# Fitting a helical minibinder to a DUF2470 protein

An arginine stands out from a helix of the target, a DUF2470 domain-containing protein from Actinomycetes. In the starting complex it serves both as a charged partner and as a surface to pack against. The binder, 65 residues long, lays its third helix across this arginine and the neighbouring helical surface.

Target sequence: MFHPPMVRGALSKDSNLPVEGGLDRAPGPRHTIVAMENFSREIVDAVLRHMNTDHRDDNVVIVRANGAPDASDAEMTAFDTAGGVWRVAGGEELRIPWTVPVTERADIRRAVVLLYRASCAVLGVEPRTEQG

Starting binder sequence: NFDALEEYEKFYPKLPTEKLKKEFKRKFEKVLEKYGGSEELLEKEYKKLALDMIVKVEFEKEYNQ

Here is the predicted structure of the unmutated complex.
């Protein structure tokens, strides 16, 4: 059972089409931030908080397998339907594509877990079991 | 009209483990202590907490599959 997300409003499509270069509140540029239209800011922030607290070691595995083999720490800073962005300790940012299609919010958690598992396979380590 | 206690009581039993229930209870009590003097802030902070718990549950399901 789930508690529905409280907000989706600002990311919904709007009958007003976007116009670049002006104050766009009425009408707004509802389509100039395509990745954000699929995910509310609140959902993005909640996923990032979760990954950066409960799964911080998984971030390290992901970046080690995908371009920063010597990373000692990393945090996830953004994501969209194409992939995620991680910041490696020391300032490097890596954009890492998802290994599966992502079109909806429910796909994000699967994509993250599958990327982590693929990264474990690349490094030759066993995926950690989620502690209860 | 938003009622944080009513929303808490509806969501609490839906959490799948006693560990998550205890975490949610502890965090909800802190939200009440810090923000109970403002209905607007209480609603905002409760909704943030509830979303964090939902995300945690969903991720744990994926990791345990």
């Amino acid at each position: 059972m789930f508690h529905p997300p409280m907000v989706r409003g600002a990311l919904s499509k709007d009958s007003n089409l976007p116009v670049e270069g002006g104050l766009d509140r009425a009408p707004g540029p509802r389509h100039t931030i395509v990745a954000m239209e699929n995910f509310s800011r609140e959902i993005v922030d909640a996923v990032l908080r979760h990954m950066n607290t409960d799964h911080r070691d998984d971030n390290v595995v992901i970046v080690r397998a995908n371009g920063a083999p010597d990373a000692s720490d990393a945090e996830m800073t953004a994501f969209d339907t194409a992939g995620g962005v991680w910041r490696v300790a020391g300032g490097e940012e890596l954009r890492i594509p998802w290994t599966v299609p992502v079109t909806e919010r429910a796909d994000i958690r699967r994509a993250v877990v599958l990327l982590y598992r693929a990264s474990c396979a690349v490094l030759g380590v066993e995926p950690r079991t989620e502690q209860g | 009209n938003f009622d944080a206690l009513e929303e808490y009581e509806k969501f609490y039993p839906k959490l799948p483990t006693e560990k998550l229930k205890k975490e949610f209870k502890r965090k909800f009590e802190k939200v009440l202590e810090k923000y109970g003097g403002s209905e607007e802030l209480l609603e905002k902070e409760y909704k943030k907490l509830a979303l964090d718990m939902i995300v945690k549950v969903e991720f744990e399901k994926e990791y345990n599959q």

Nothing here is measured: the structures are computed, and every effect on binding is a judgement drawn from how a structure prediction model rates the interface. Each design is made from the running best and compared with it, and all changes are to the binder.

## The middle of the binder's third helix

What does K47I do, at a position where the lysine makes no steady contact with the target? The change is predicted to be neutral, and the starting design remains the running best. The isoleucine finds no steady partner either, while the pose shifts and binder L51 loses touch with target I43 and A46. A greasy side chain seems to add little when it has nothing to cover.

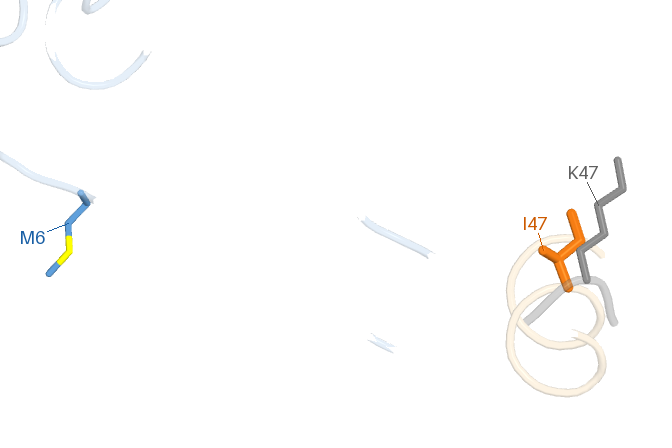
K47I is shown near target M6, with the old side chain in gray, the new one in orange and the target in blue. Here and below, any dashes link polar atoms that lie close in one sampled model; the description keeps to bonds found in a majority of the models.

How does V55H fare, given that the valine packs against target A46, V47 and H50? This design is far less likely to bind, by the model, and is dropped. It yields no reliable pose, so its contacts cannot be read. A bulky, polar ring is probably a poor match for the close, largely nonpolar patch that valine covers.

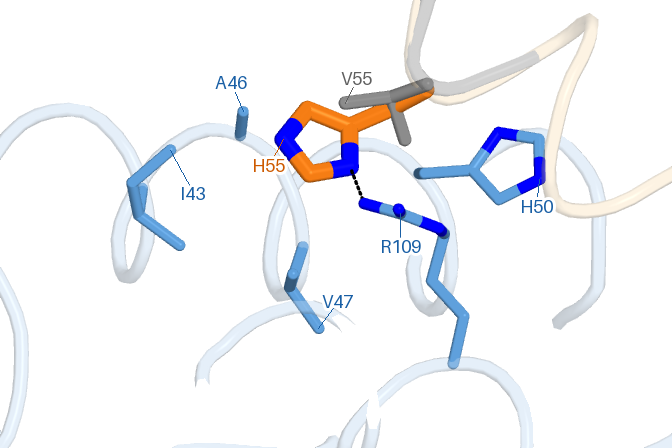
V55H is shown with target I43, A46, V47, H50 and R109.

What about K47L, a different replacement for the lysine that lacks a steady partner? It is predicted to be tolerated, with no advantage, so the running best stands. In a shifted pose the leucine rests against target P5. With lysine, isoleucine and leucine all faring alike, this position appears to contribute little.

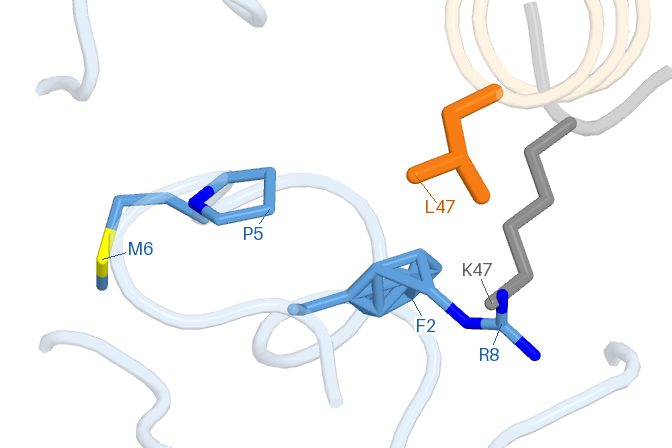
K47L is shown with target F2, P5, M6 and R8.

What follows from D52E, which lengthens the aspartate that forms a salt bridge with target R49? The change is predicted to be strongly deleterious and is not kept. The glutamate still pairs with R49, but the pose moves, and binder K48 no longer lies against that similarly charged arginine. These contacts do not explain so large a drop, though the extra methylene may keep the ion pair only at the cost of how the helix sits.

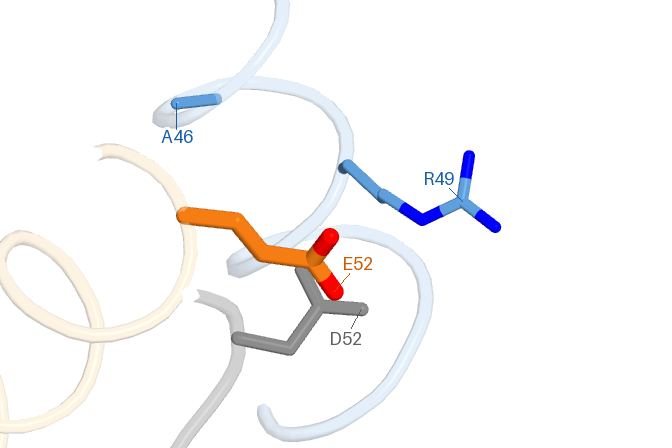
D52E is shown with target A46 and R49.

What happens with I54T, where the isoleucine packs against H3 near the target's N terminus? The design comes out ahead in the prediction and becomes the running best. The pose shifts, and the threonine just grazes target A10 and R105. Such light contact says little about the gain, but a polar side chain may suit the neighbourhood of an arginine better than a hydrophobic one.

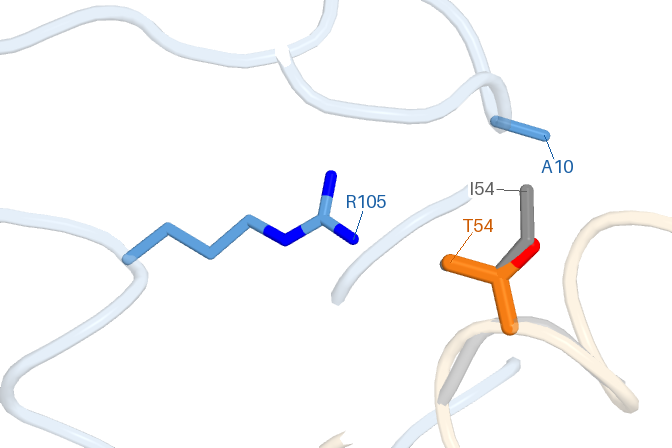
I54T is shown with target A10 and R105, the old binder laid onto the new pose.

## The face opposite target H50 and R109

What is the effect of V55A+F59V+E62P? Binder V55 lies on target A46, V47 and H50; F59 on V47, H50, M51, R109 and V112; and E62 on R109, R110 and V113. The combination is predicted to be severely damaging and is discarded. The model cannot place this binder with confidence. Alanine and valine remove nonpolar bulk, and proline lacks the backbone NH that a helix uses for hydrogen bonding, so any of the changes could be responsible.

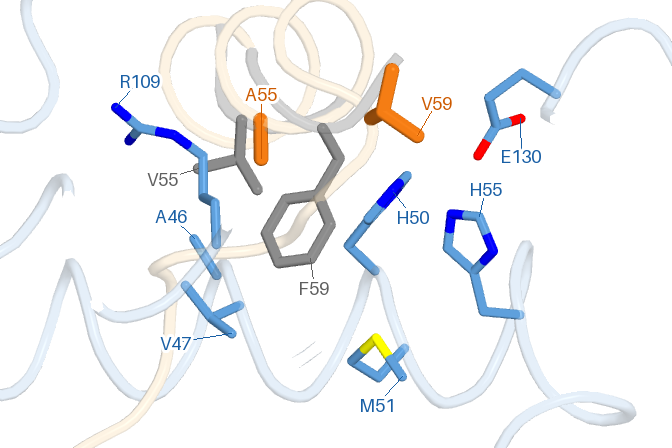
F59V and V55A are shown on the earlier design's pose, with target residues including V47, H50, M51 and R109.

How does V55N compare, putting an amide in place of the valine on target A46, V47 and H50? It comes out behind in the prediction, and the I54T design stays the running best. The asparagine packs on A46 and hydrogen bonds to its backbone and to target R109, but lets go of V47 and H50. As the pose shifts, binder E58 loses its salt bridge with R109, while binder F59 reaches target V113 and binder N64 bonds to the backbone of target E130. The new contacts apparently do not repay the losses, and, as with histidine, a polar group seems ill suited to this patch.

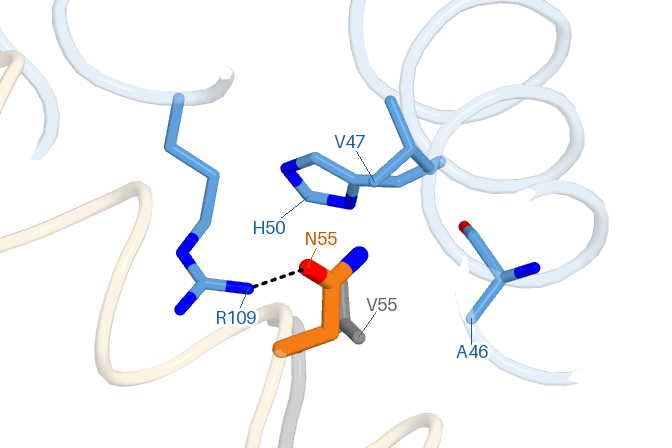
V55N is shown with target A46, V47, H50 and R109.

What comes of K47E+L51I+E62K? Binder K47 has no steady partner, L51 packs on target E42, I43 and A46, and E62 lies against target R109, R110 and V113. By the model, the design is much less likely to bind, and it is set aside. No dependable pose emerges. A lysine facing arginines could be repelled, and a side chain branched close to the backbone might fit differently from leucine, but this design cannot separate the causes.

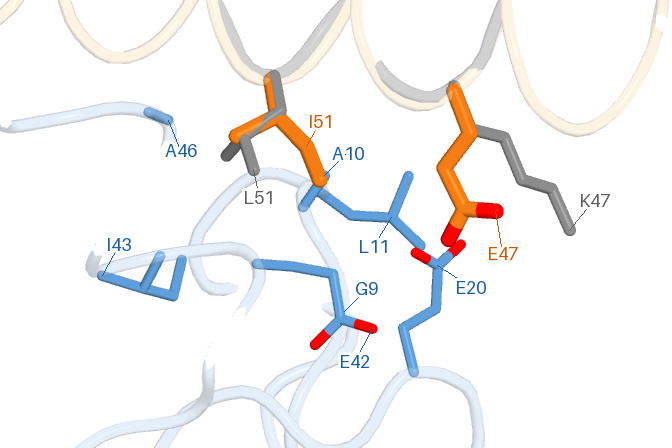
L51I and K47E are shown on the earlier design's pose, with target residues including E20, E42, I43 and A46.

What does E62T do to the position whose glutamate spans target R109, R110 and V113? The change is predicted to be deleterious and is not carried forward. Threonine still touches R109 and V113 but no longer R110, and in the shifted pose binder N64 bonds to the backbone of target E130. A short, neutral side chain probably offers these arginines too little reach and no balancing charge.

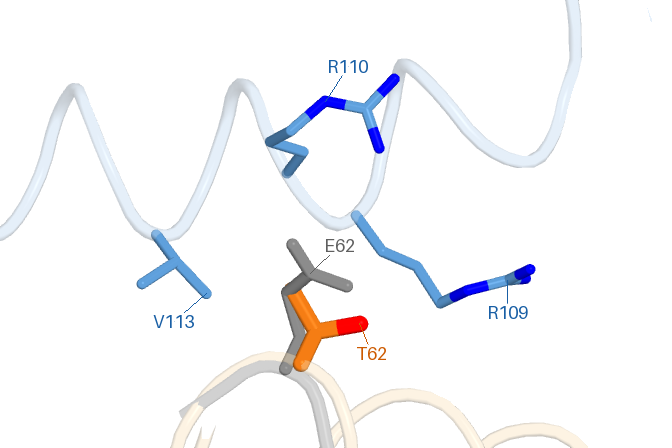
E62T is shown with target R109, R110 and V113.

## The binder's C-terminal turns and the target's arginines

What results from K61E, a charge reversal at a lysine with no steady target contact? It is predicted to be beneficial and joins I54T in the running best. The glutamate has no steady partner either, but the pose shifts and its neighbour, binder E62, gains a salt bridge with target R109. The effect is probably indirect: a more negative helix should sit more comfortably opposite an arginine-rich surface.

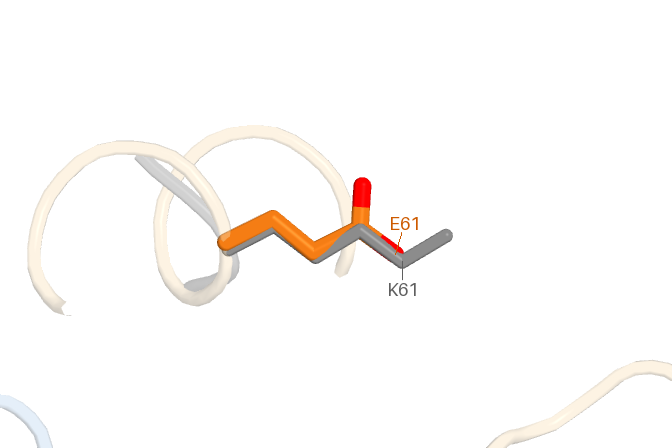
K61E is shown, with no target residue close enough to be drawn.

How does E58L fare, when the glutamate now forms salt bridges with target R105 and R109 and also packs on R109? The design is less likely to bind, by the model, so E58 stays. Leucine keeps the packing but cannot pair with a charge. The pose moves, binder E62 loses its own bridge to R109, and binder L51 and E60 part from target I43 and E130, respectively. The carboxylate at position 58 seems to help hold the whole helix in place.

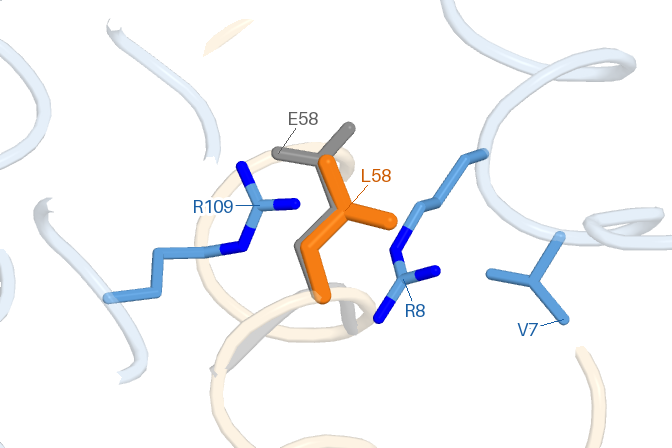
E58L is shown with target V7, R8 and R109, the old binder laid onto the new pose.

What about E58A+F59S+Y63M? Binder E58 pairs with target R105 and R109, and F59 covers target V47, H50, M51, R109 and V112. Binder Y63 hydrogen bonds to target H55 and D58, packs on them and on V113, Y116 and E130, and makes a backbone hydrogen bond to R117. This design comes out far behind in the prediction and is dropped. Its placement on the target is too uncertain to read. Losing a charge and both aromatic rings plausibly removes much of the grip, though the share of each change is unknown.

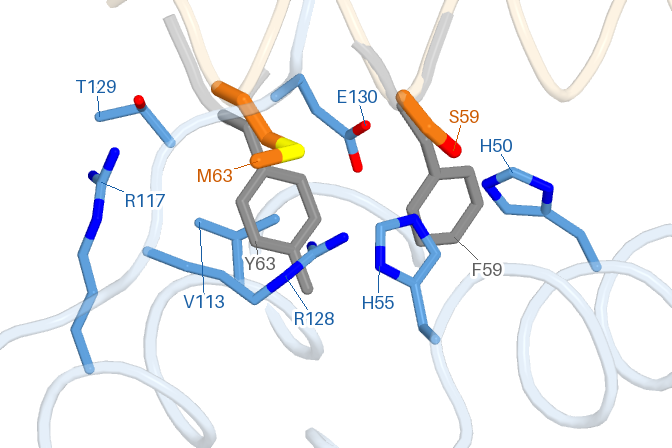
Y63M and F59S are shown on the earlier design's pose, with target residues including H50, H55, V113 and R117.

What does Y63H do by itself, replacing the tyrosine that bonds to target H55, D58 and R117 and packs on V113, Y116 and E130? It is predicted to be highly damaging, and the running best is unchanged. Histidine keeps only the contact with V113, and in the shifted pose binder E60 leaves the similarly charged target E130. The smaller ring probably cannot fill the space or reach the partners of the tyrosine hydroxyl.

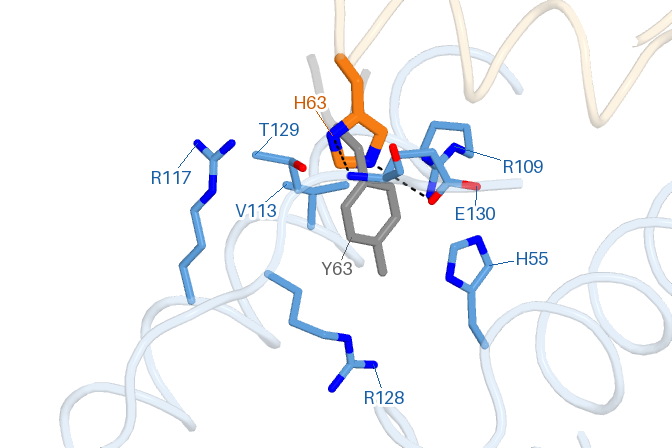
Y63H is shown with target residues including H55, V113, R117 and E130.

## Around target I43, R105 and R110

What is the effect of L51F, where the leucine sits against target E42, I43 and A46? The model makes this design far less likely to bind, and leucine is retained. Phenylalanine touches E42 and I43 but misses A46. That loss alone hardly explains the result, since the K47I design also lacks this contact without a predicted penalty. The large, rigid ring may simply be the wrong shape for the spot.

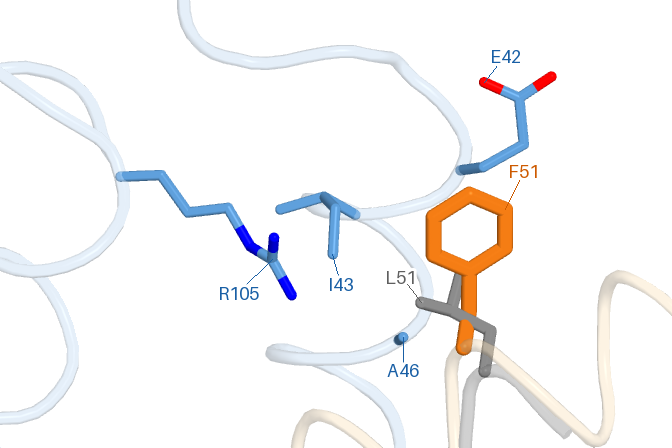
L51F is shown with target E42, I43, A46 and R105.

What happens with E9K+L20I+T54E? Binder E9 in the first helix and L20 in the second have no steady target contacts, and T54 only brushes target R105. The combination is predicted to be advantageous, and all three changes enter the running best. The pose shifts and binder E54 forms a salt bridge with R105, while K9 and I20 still have no steady partners. That ion pair is a plausible reason and agrees with the earlier move to a polar residue here, but T54E is never tested alone and cannot be given the credit.

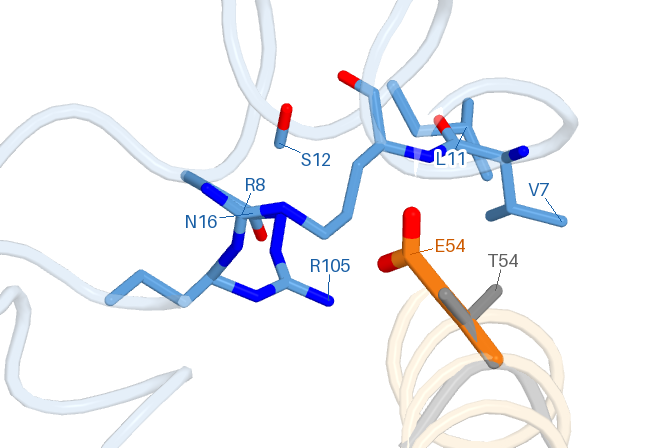
T54E is shown with target residues including R8, L11 and R105, the old binder laid onto the new pose.

How does E62D compare, shortening the glutamate that packs on target R109, R110 and V113 and forms a salt bridge with R109? It is predicted to be strongly deleterious and is not kept. Aspartate holds the bridge and the packing on R109 and V113 but, like threonine, misses R110. The pose shifts, binder E58 loses its bridge to R109, and binder E60 and Y63 come away from target E130. Position 62 seems to need glutamate's length, since the same charge on a shorter side chain does not substitute.

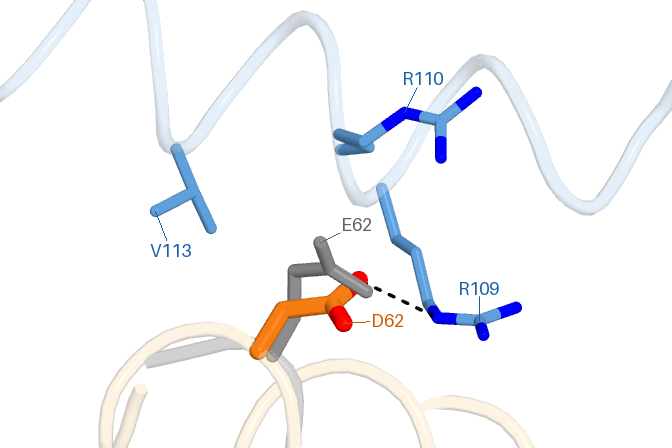
E62D is shown with target R109, R110 and V113.

## The interface as a whole

The best design overall carries E9K+L20I+I54E+K61E, with position 54 reached by way of threonine. It comes out far ahead of the start in the prediction, and its interface is modelled with confidence.

Final binder sequence: NFDALEEYKKFYPKLPTEKIKKEFKRKFEKVLEKYGGSEELLEKEYKKLALDMEVKVEFEEEYNQ

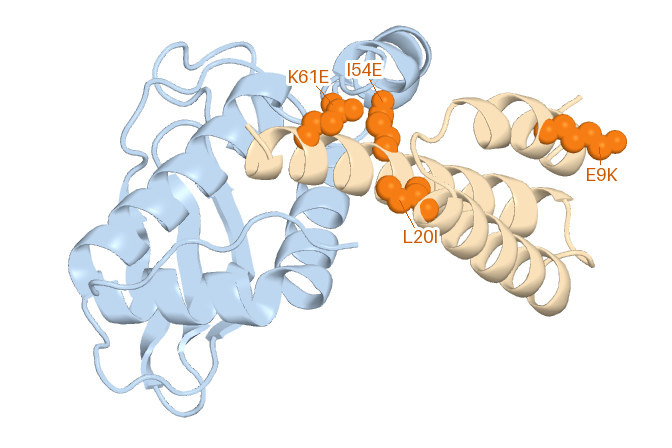
The final complex is shown with the target in pale blue, the binder in pale orange and the side chains that differ from the start as orange spheres.

The predictions favor a binder helix with a closely fitted nonpolar face. Leucine at 51 lies on target E42, I43 and A46, and valine at 55 on A46, V47 and H50. Phenylalanine at 59 covers the patch around target M51 and V112, although it is only ever changed in company. Tyrosine at 63 both packs and hydrogen bonds, reaching target D58.

Beside that face, the predictions favor acids of the right length for the target's arginines: aspartate at 52 for R49, glutamate at 58 for R105 and R109, and glutamate at 62 for R109 and R110. Glutamate also suits position 61, without a steady contact, and position 54 appears to prefer a polar or acidic side chain facing R105. Position 47 accepts lysine, isoleucine or leucine.

The changes to avoid, by the model, are a bulky ring at 51, polar groups at 55, loss of the charge at 58 and a smaller ring at 63. Even swapping aspartate and glutamate at 52 or 62 carries a large predicted cost, although the residue's own salt bridge survives.